The starting design is a nanobody of 119 residues, modelled against the staphylococcal signal transduction protein TRAP. It sits across the end of a target helix, the loop that follows and a neighbouring strand.

Target sequence: MFITEVAFSTNKENEDRLYNKAKKNLAELNDNVKGLIDAEVWTKSKADEVEYVIVSKWQEKKDFQTWVARPEHVEEHKEMNKKIKSGESEPSPFKKVLKQYSVVEF

Starting nanobody: QVQLVESGGGLVQAGGSLRLSCAASGIIDRIGRVGWYRQAPGKERELVAGINTTTGNTSYADSVKGRFTISRDNAKNTVYLQMNSLKPEDTAVYYCAAQKFSSISLKYWGQGTQVTVSS

The predicted pose of the binder on its target:
């Protein structure tokens, strides 16, 4: 089994944007996703900062890799990067940290 | 807690149609996906069709594509499975299952409804 934590953090003025991002990501994981065992979103607040963590559990690491490489996801990133390079959009205000784990079996 | 009640099963001749209903009650605003499953005697339960309650995206098993249609009526909190061009191999107990939006591993199951397709 393979576990991912995708943590996004930002200032409190951007919390609604981060909340909607996390909700959208979790809604996509409610599709029939191959190898997905479970997913949920964690939150942590500090005085000036908020963090949302999308946690997912997979049968195998390759199932997660296939998910992040899906054509819709890849095309979405290409379009956003194009807008940022052209000046049409600002870069994301979110700090992203990815952590990945294998489940230990004793 | 979510409760699911299936209805609309029965005996039908090959080539016929049936419409299954899955009525949901309880804390239903927290459901992220509803699926129809079937289990024939001596076989494993298999996913037949599913609908994402947020995106509206649907999925189908290859064996039912073009014959079965999943749909949702939000006003009645009911998910339907329209089954057309029925074959004897569609004979099974049909179950609906609701997947919790915020915890994908949590599913609620109905009791099942029998579908029998005679030649």
């Amino acid at each position: 089994m393979f576990i991912t934590e995708v943590a996004f953090s930002t200032n409190k003025e951007n919390e609604d944007r981060l909340y909607n991002k996390a909700k959208k990501n979790l809604a996509e994981l409610n599709d029939n996703v191959k190898g997905l065992i479970d997913a949920e979103v964690w939150t942590k607040s500090k005085a000036d900062e908020v963090e949302y963590v999308i946690v997912s559990k997979w049968q195998e690491k390759k199932d997660f890799q296939t998910w992040v490489a899906r054509p819709e996801h890849v095309e979405e990133h290409k379009e956003m990067n194009k807008k940022i390079k052209s000046g049409e959009s600002e870069p994301s205000p979110f700090k992203k940290v990815l952590k990945q784990y294998s489940v230990v079996e004793f | 807690q979510v409760q699911l009640v299936e209805s609309g099963g029965g005996l039908v001749q090959a080539g016929g149609s049936l419409r299954l209903s899955c009525a949901a009650s309880g804390i239903i605003d927290r459901i992220g996906r509803v699926g129809w499953y079937r289990q024939a005697p001596g076989k494993e339960r298999e996913l037949v069709a599913g609908i994402n309650t947020t995106t509206g995206n649907t999925s189908y098993a290859d064996s039912v594509k073009g014959r079965f249609t999943i749909s949702r009526d939000n006003a009645k909190n009911t998910v339907y499975l329209q089954m057309n061009s029925l074959k004897p191999e569609d004979t099974a107990v049909y179950y609906c299952a609701a997947q919790k939006f915020s915890s994908i591993s949590l599913k609620y199951w109905g009791q099942g409804t029998q579908v029998t397709v005679s030649s």

Numbering runs sequentially along each chain and follows no antibody scheme. All structures and binding outcomes described here come from computation, and none has been measured.

The binder's CDR1 rests Arg33 against the target's loop residues Asp31 and Asn32. In CDR2, Asn52 and Asn57 hydrogen-bond to that same aspartate, while Thr54 lies on the target's Ala27. CDR3 spans helix and strand: Phe101 covers the target's Lys23, Leu26 and Ala27, Gln99 hydrogen-bonds to its Asn30, and Ile104 and Ser105 run alongside its Asp38 and Ala39. Each round makes a change to the running best, which at first is this design.

The first change is R33T, which replaces the long arginine lying against the target's Asp31 and Asn32. The predicted outcome for binding is a steep decline. No reliable bound arrangement emerges, so the new contacts cannot be described. Threonine is probably too short to cover the loop from this position, and Arg33 stays.

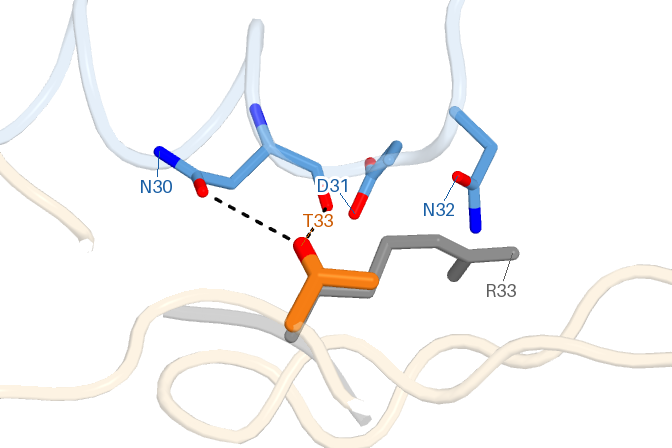
R33T near the target's Asn30, Asp31 and Asn32, with the old side chain in gray, the new one in orange and target residues in blue. Dashes in these pictures mark polar contacts in a single prediction; the discussion ignores those that don't recur across predictions.

Next, T54Y enlarges the CDR2 residue that sits on the target's Ala27. Computed affinity turns out about the same. The tyrosine keeps that contact and extends along the helix to Lys23. Touching more of the target brings no evident gain here, perhaps because the position is exposed, and the change is not kept.

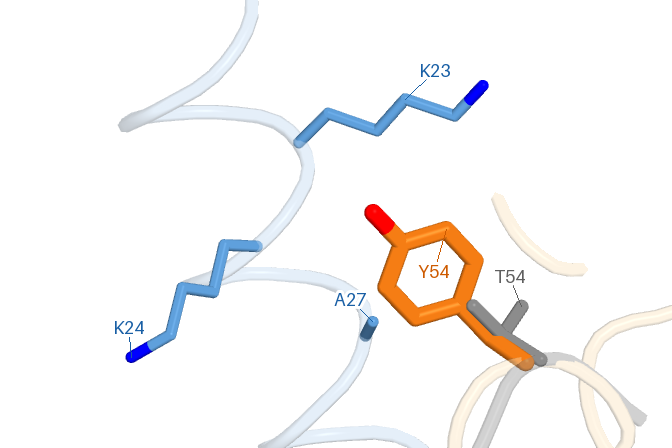
T54Y with the target's Lys23, Lys24 and Ala27.

Ser59, also in CDR2, only grazes the target's Asn32. Should S59Y be made, recognition of the target is expected to improve. The tyrosine settles against Asn32, where serine could hardly reach. A flat ring makes a good partner for the planar amide of asparagine, which may account for the gain. The design with Tyr59 becomes the running best.

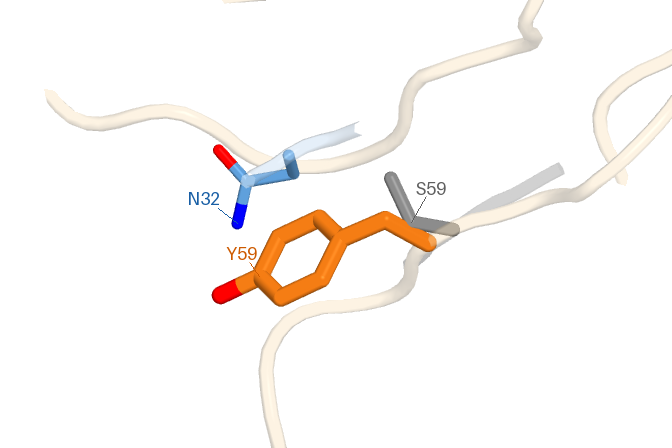
S59Y beside the target's Asn32.

In the running best, the binder's Thr55 hydrogen-bonds to the target's Asp31. Predicted affinity after T55N is essentially unchanged. The asparagine gives up the bond and merely brushes Ala27 and Asp31. The binder's Asn52 and Asn57 also serve that aspartate, so the bond may be dispensable. Thr55 remains.

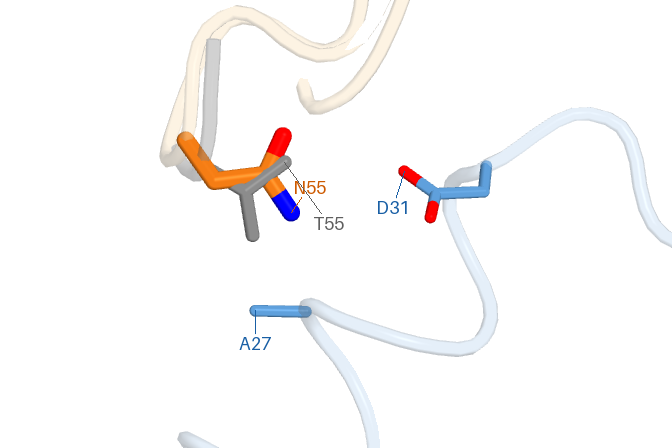
T55N with the target's Ala27 and Asp31.

Ile104 of CDR3 lies against the target's Leu36, Asp38 and Ala39, and its backbone hydrogen-bonds to Asp38 and to the backbone of Ala39. I104A makes modelled binding far weaker, and no trustworthy complex is found. Alanine could in principle form the same backbone bonds, so the likely loss is the nonpolar bulk that holds the loop against the strand. Isoleucine is retained.

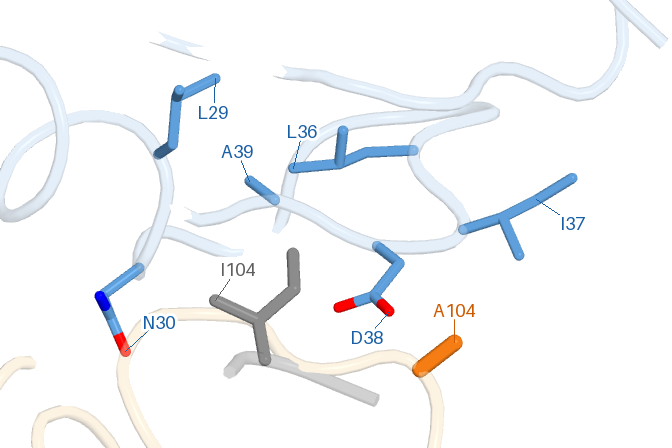
I104A, laid onto the earlier design's pose, with the target's Leu29, Asn30, Leu36, Ile37, Asp38 and Ala39.

Its neighbour Ser103 makes only glancing contact with the target's Asp38 and Ala39. Put simply, S103K is predicted to make this binder hold the target more tightly. The lysine forms salt bridges with Asp38 and Glu40, whose side chains point from the same face of the strand. A long, positively charged residue suits this acidic patch, and that pairing is the probable source of the gain. Elsewhere, the binder's Ile104 now also meets the target's Leu26, and the binder's Arg30 comes near the like charge of the target's Lys23. Lys103 joins Tyr59 in the running best.

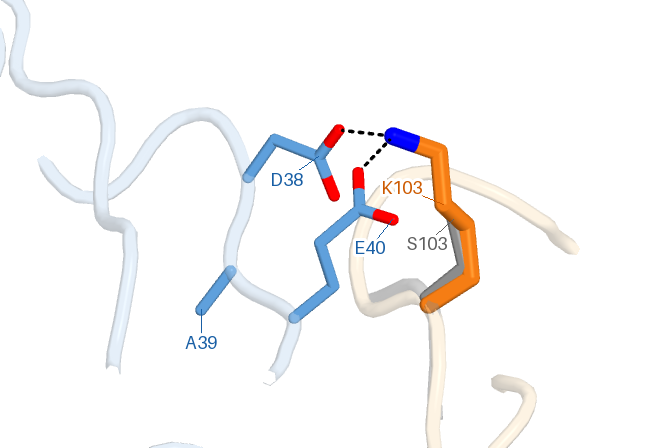
S103K with the target's Asp38, Ala39 and Glu40.

S102W is then applied to a CDR3 serine that lightly touches the target's Leu26, Ala39 and Glu40. The computed outcome for binding is a decline. Despite its size, tryptophan makes only the same faint contacts. These do not explain the loss, though serine may simply fit the shape of the loop better. Ser102 stays.

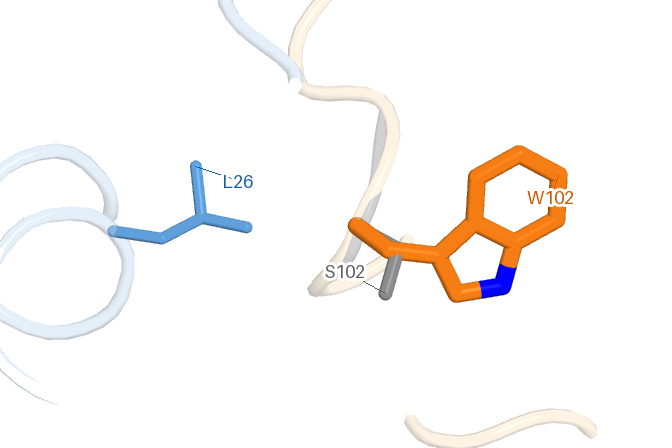
S102W near the target's Leu26.

T55N returns, now with Lys103 present, and again replaces the threonine bonded to the target's Asp31. Predicted affinity turns out much as before. The asparagine once more just skims Ala27 and Asp31. The binder's Arg30 also leaves the vicinity of the target's Lys23, without visible benefit. The running best keeps its threonine.

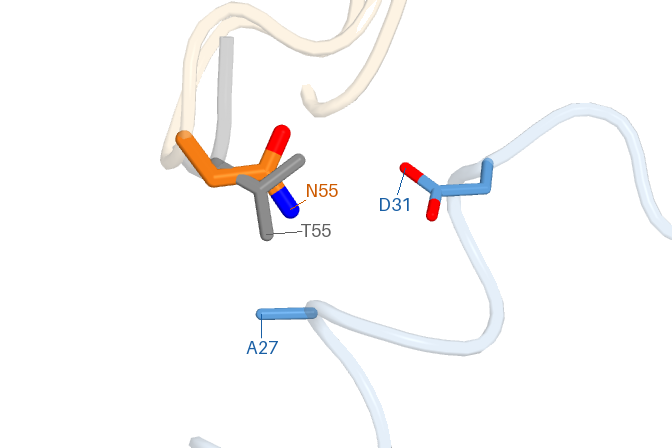
T55N beside the target's Ala27 and Asp31.

The binder's Ile104 now nestles among the target's Leu26, Leu29, Asn30, Leu36, Asp38 and Ala39. Should I104M be made, recognition is expected to deteriorate. Methionine preserves the backbone hydrogen bonds and most of the packing, but no longer packs against Asp38. Taken with the alanine result, this suggests that the site needs both nonpolar bulk and the right shape, which branched isoleucine supplies better than a flexible, straight chain. The change is dropped.

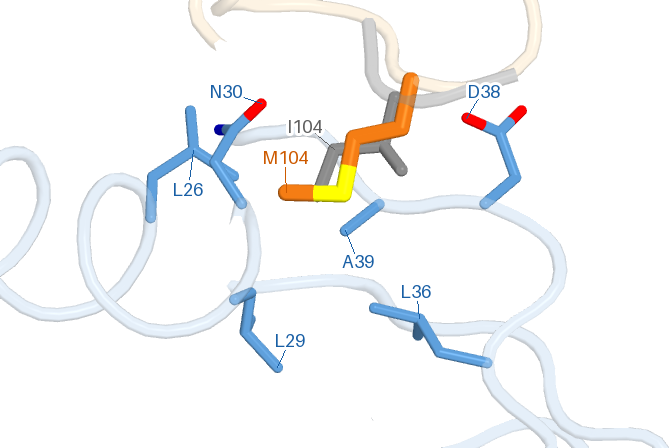
I104M among the target's Leu26, Leu29, Asn30, Leu36, Asp38 and Ala39.

S102F puts a different ring in place of the serine that skirts the target's Leu26, Ala39 and Glu40. Modelled affinity after this change is reduced. Phenylalanine brushes the same residues and also Val41, without packing firmly on any, and the binder's Arg30 moves away from the target's Lys23. Like tryptophan, it seems to find no pocket for its ring, and it is not adopted.

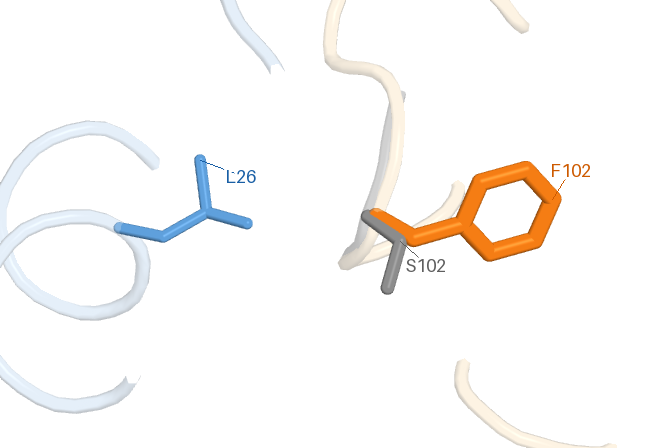
S102F near the target's Leu26.

The binder's Phe101 lies on the target's Lys23, Leu26 and Ala27, and its backbone hydrogen-bonds to the target's Asn30. F101Y, which adds only a hydroxyl, makes predicted binding much weaker. The ring still covers the helix and gains a hydrogen bond to the backbone of Lys23, but the bond to Asn30 is gone.

The effects spread through the binder: Ile104 loses the target's Leu26, Arg33 stops packing on Asp31 while gaining a hydrogen bond to Asn32, and Arg30 parts from Lys23. Making room for the hydroxyl appears to shift the whole fit, at a cost the new bonds do not repay. Phe101 is retained.

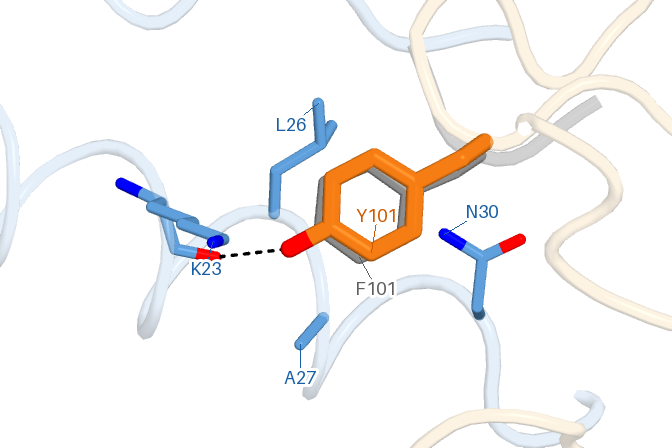
F101Y with the target's Lys23, Leu26, Ala27 and Asn30.

R33Y exchanges the arginine resting on the target's Asp31 and Asn32 for an aromatic residue. In the model, this binder holds the target about as well as before. Tyrosine covers both residues and the target's Asn30 too. Nearby, the binder's Asn52 trades packing on Asn30 for a hydrogen bond to its backbone and packing on Asp31, while Thr55 and Asn57 lose their bonds to Asp31. Since tyrosine serves where threonine does not, size and reach seem to matter more here than positive charge. With no clear gain, Arg33 stays.

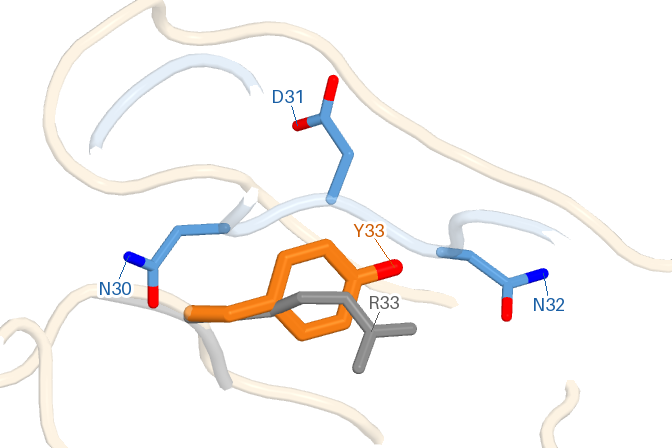
R33Y with the target's Asn30, Asp31 and Asn32.

The next change, Y59I, replaces the binder's ring against the target's Asn32 with a branched aliphatic group. The expected outcome for binding is a decline. Isoleucine still packs on Asn32, but the binder's Thr55 loses its hydrogen bond to the target's Asp31, and Asn57 no longer packs there. Contact with Asn32 alone is apparently not enough, and the broad ring may also help seat the rest of CDR2. Tyr59 is kept.

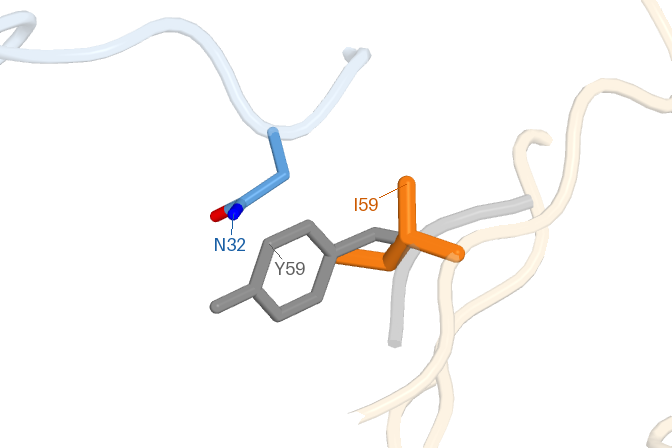
Y59I beside the target's Asn32.

T54R places a positive charge where the binder's threonine meets the target's Ala27. Computed affinity turns out roughly level. Arginine packs on Ala27 just as threonine does and forms no salt bridge, while the binder's Arg30 is no longer close to the target's Lys23. The position again appears tolerant, and the running best stands.

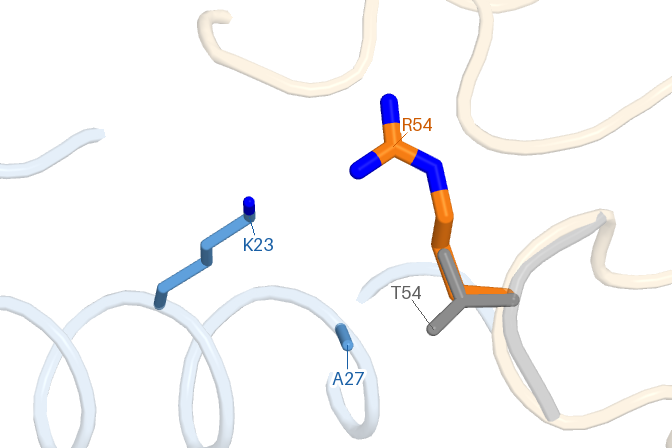
T54R with the target's Lys23 and Ala27.

S102G removes the binder side chain that lightly touches the target's Leu26, Ala39 and Glu40. Should this change be made, recognition is predicted to deteriorate sharply. The glycine backbone forms hydrogen bonds to the target's Asn30 and the backbone of Ala39. However, the binder's Gln99 loses its bond to Asn30, Arg33 comes off Asp31, and Arg30 leaves Lys23. Glycine may let CDR3 slip into a less favorable shape, which would mean that serine offers more than small size. Serine stays.

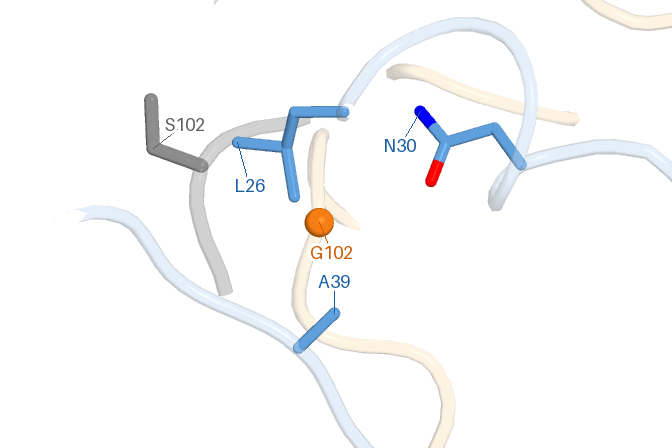
S102G with the target's Leu26, Asn30 and Ala39.

S102I gives the same position, at the edge of the target's Leu26, Ala39 and Glu40, a branched nonpolar side chain. Predicted affinity is greatly reduced, and no dependable bound structure is obtained. Branching close to the backbone may strain the loop, though there are no contacts to confirm it. Every replacement tried here fares worse, so the lightly touching serine, which is retained, probably has a structural role.

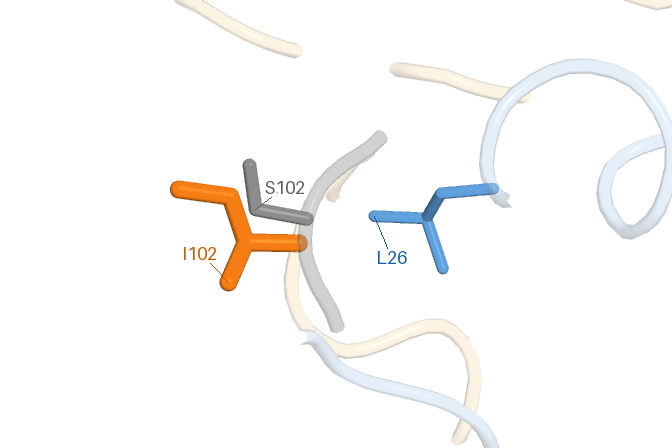
S102I near the target's Leu26.

T54S trims a methyl group from the binder residue lying on the target's Ala27. It makes modelled binding scarcely different. Serine has only slight contact with Ala27, and the binder's Arg30 again moves from the target's Lys23. Small, aromatic and charged residues all perform alike at position 54, suggesting that it contributes little. Thr54 remains.

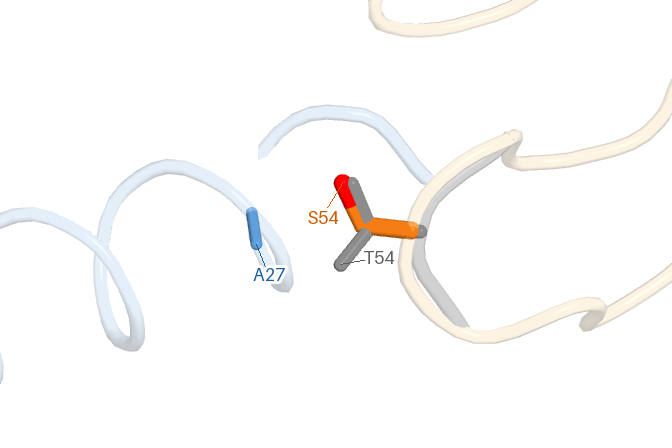
T54S beside the target's Ala27.

The binder's Asn57 both packs against the target's Asp31 and hydrogen-bonds to it. After N57H, the binder is expected to hold the target about as tightly as before. Histidine reproduces both interactions, plausibly because its ring NH can stand in for the amide as a donor. The change is not carried forward.

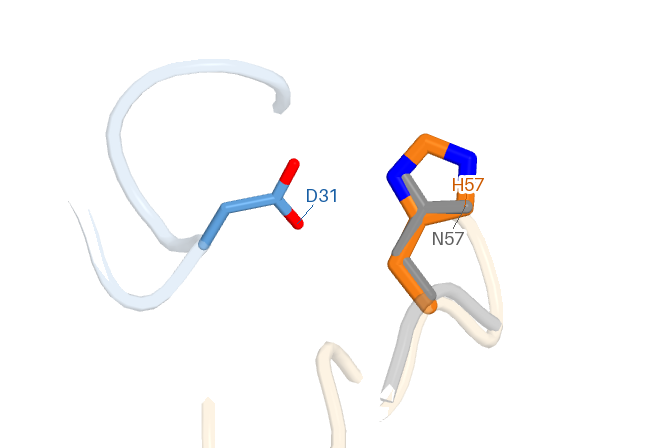
N57H beside the target's Asp31.

The best design overall is therefore S59Y+S103K. Its predicted binding is far better than that of the starting design, and its interface is modelled with confidence.

Final nanobody: QVQLVESGGGLVQAGGSLRLSCAASGIIDRIGRVGWYRQAPGKERELVAGINTTTGNTYYADSVKGRFTISRDNAKNTVYLQMNSLKPEDTAVYYCAAQKFSKISLKYWGQGTQVTVSS

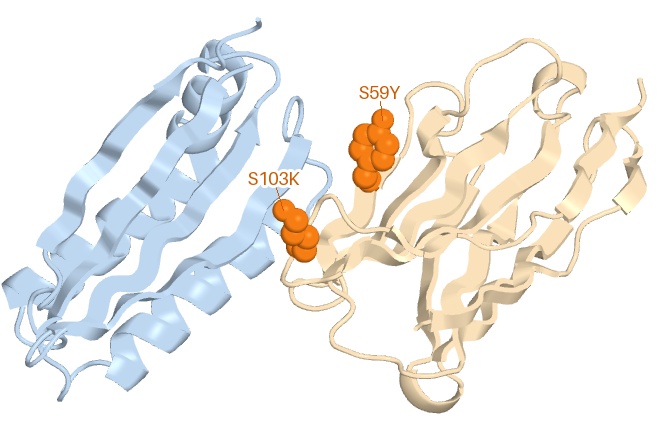
The whole final complex, with the target in pale blue, the binder in pale orange and the side chains that differ from the start as orange spheres.

Against this target, the predictions favor a CDR3 that bridges helix and strand. It calls for an unsubstituted phenyl ring at 101 on the target's Lys23, Leu26 and Ala27, and an isoleucine at 104 among Leu26, Leu29 and Leu36, with its backbone bonded to the strand. Between them, serine is preferred at 102, and a lysine at 103 pairs with the target's Asp38 and Glu40. Over the target's Asp31 and Asn32, the models favor a large residue at binder position 33, either arginine or tyrosine, and a tyrosine at 59. Positions 54, 55 and 57 tolerate the changes tried but gain nothing from them.

The predictions argue against shortening the side chains at 33 or 104, putting methionine at 104 or isoleucine at 59, adding a hydroxyl at 101, and placing glycine or a bulky residue at 102. They favor extending small side chains that already point toward a suitable partner, provided that the fit of CDR3 is left intact.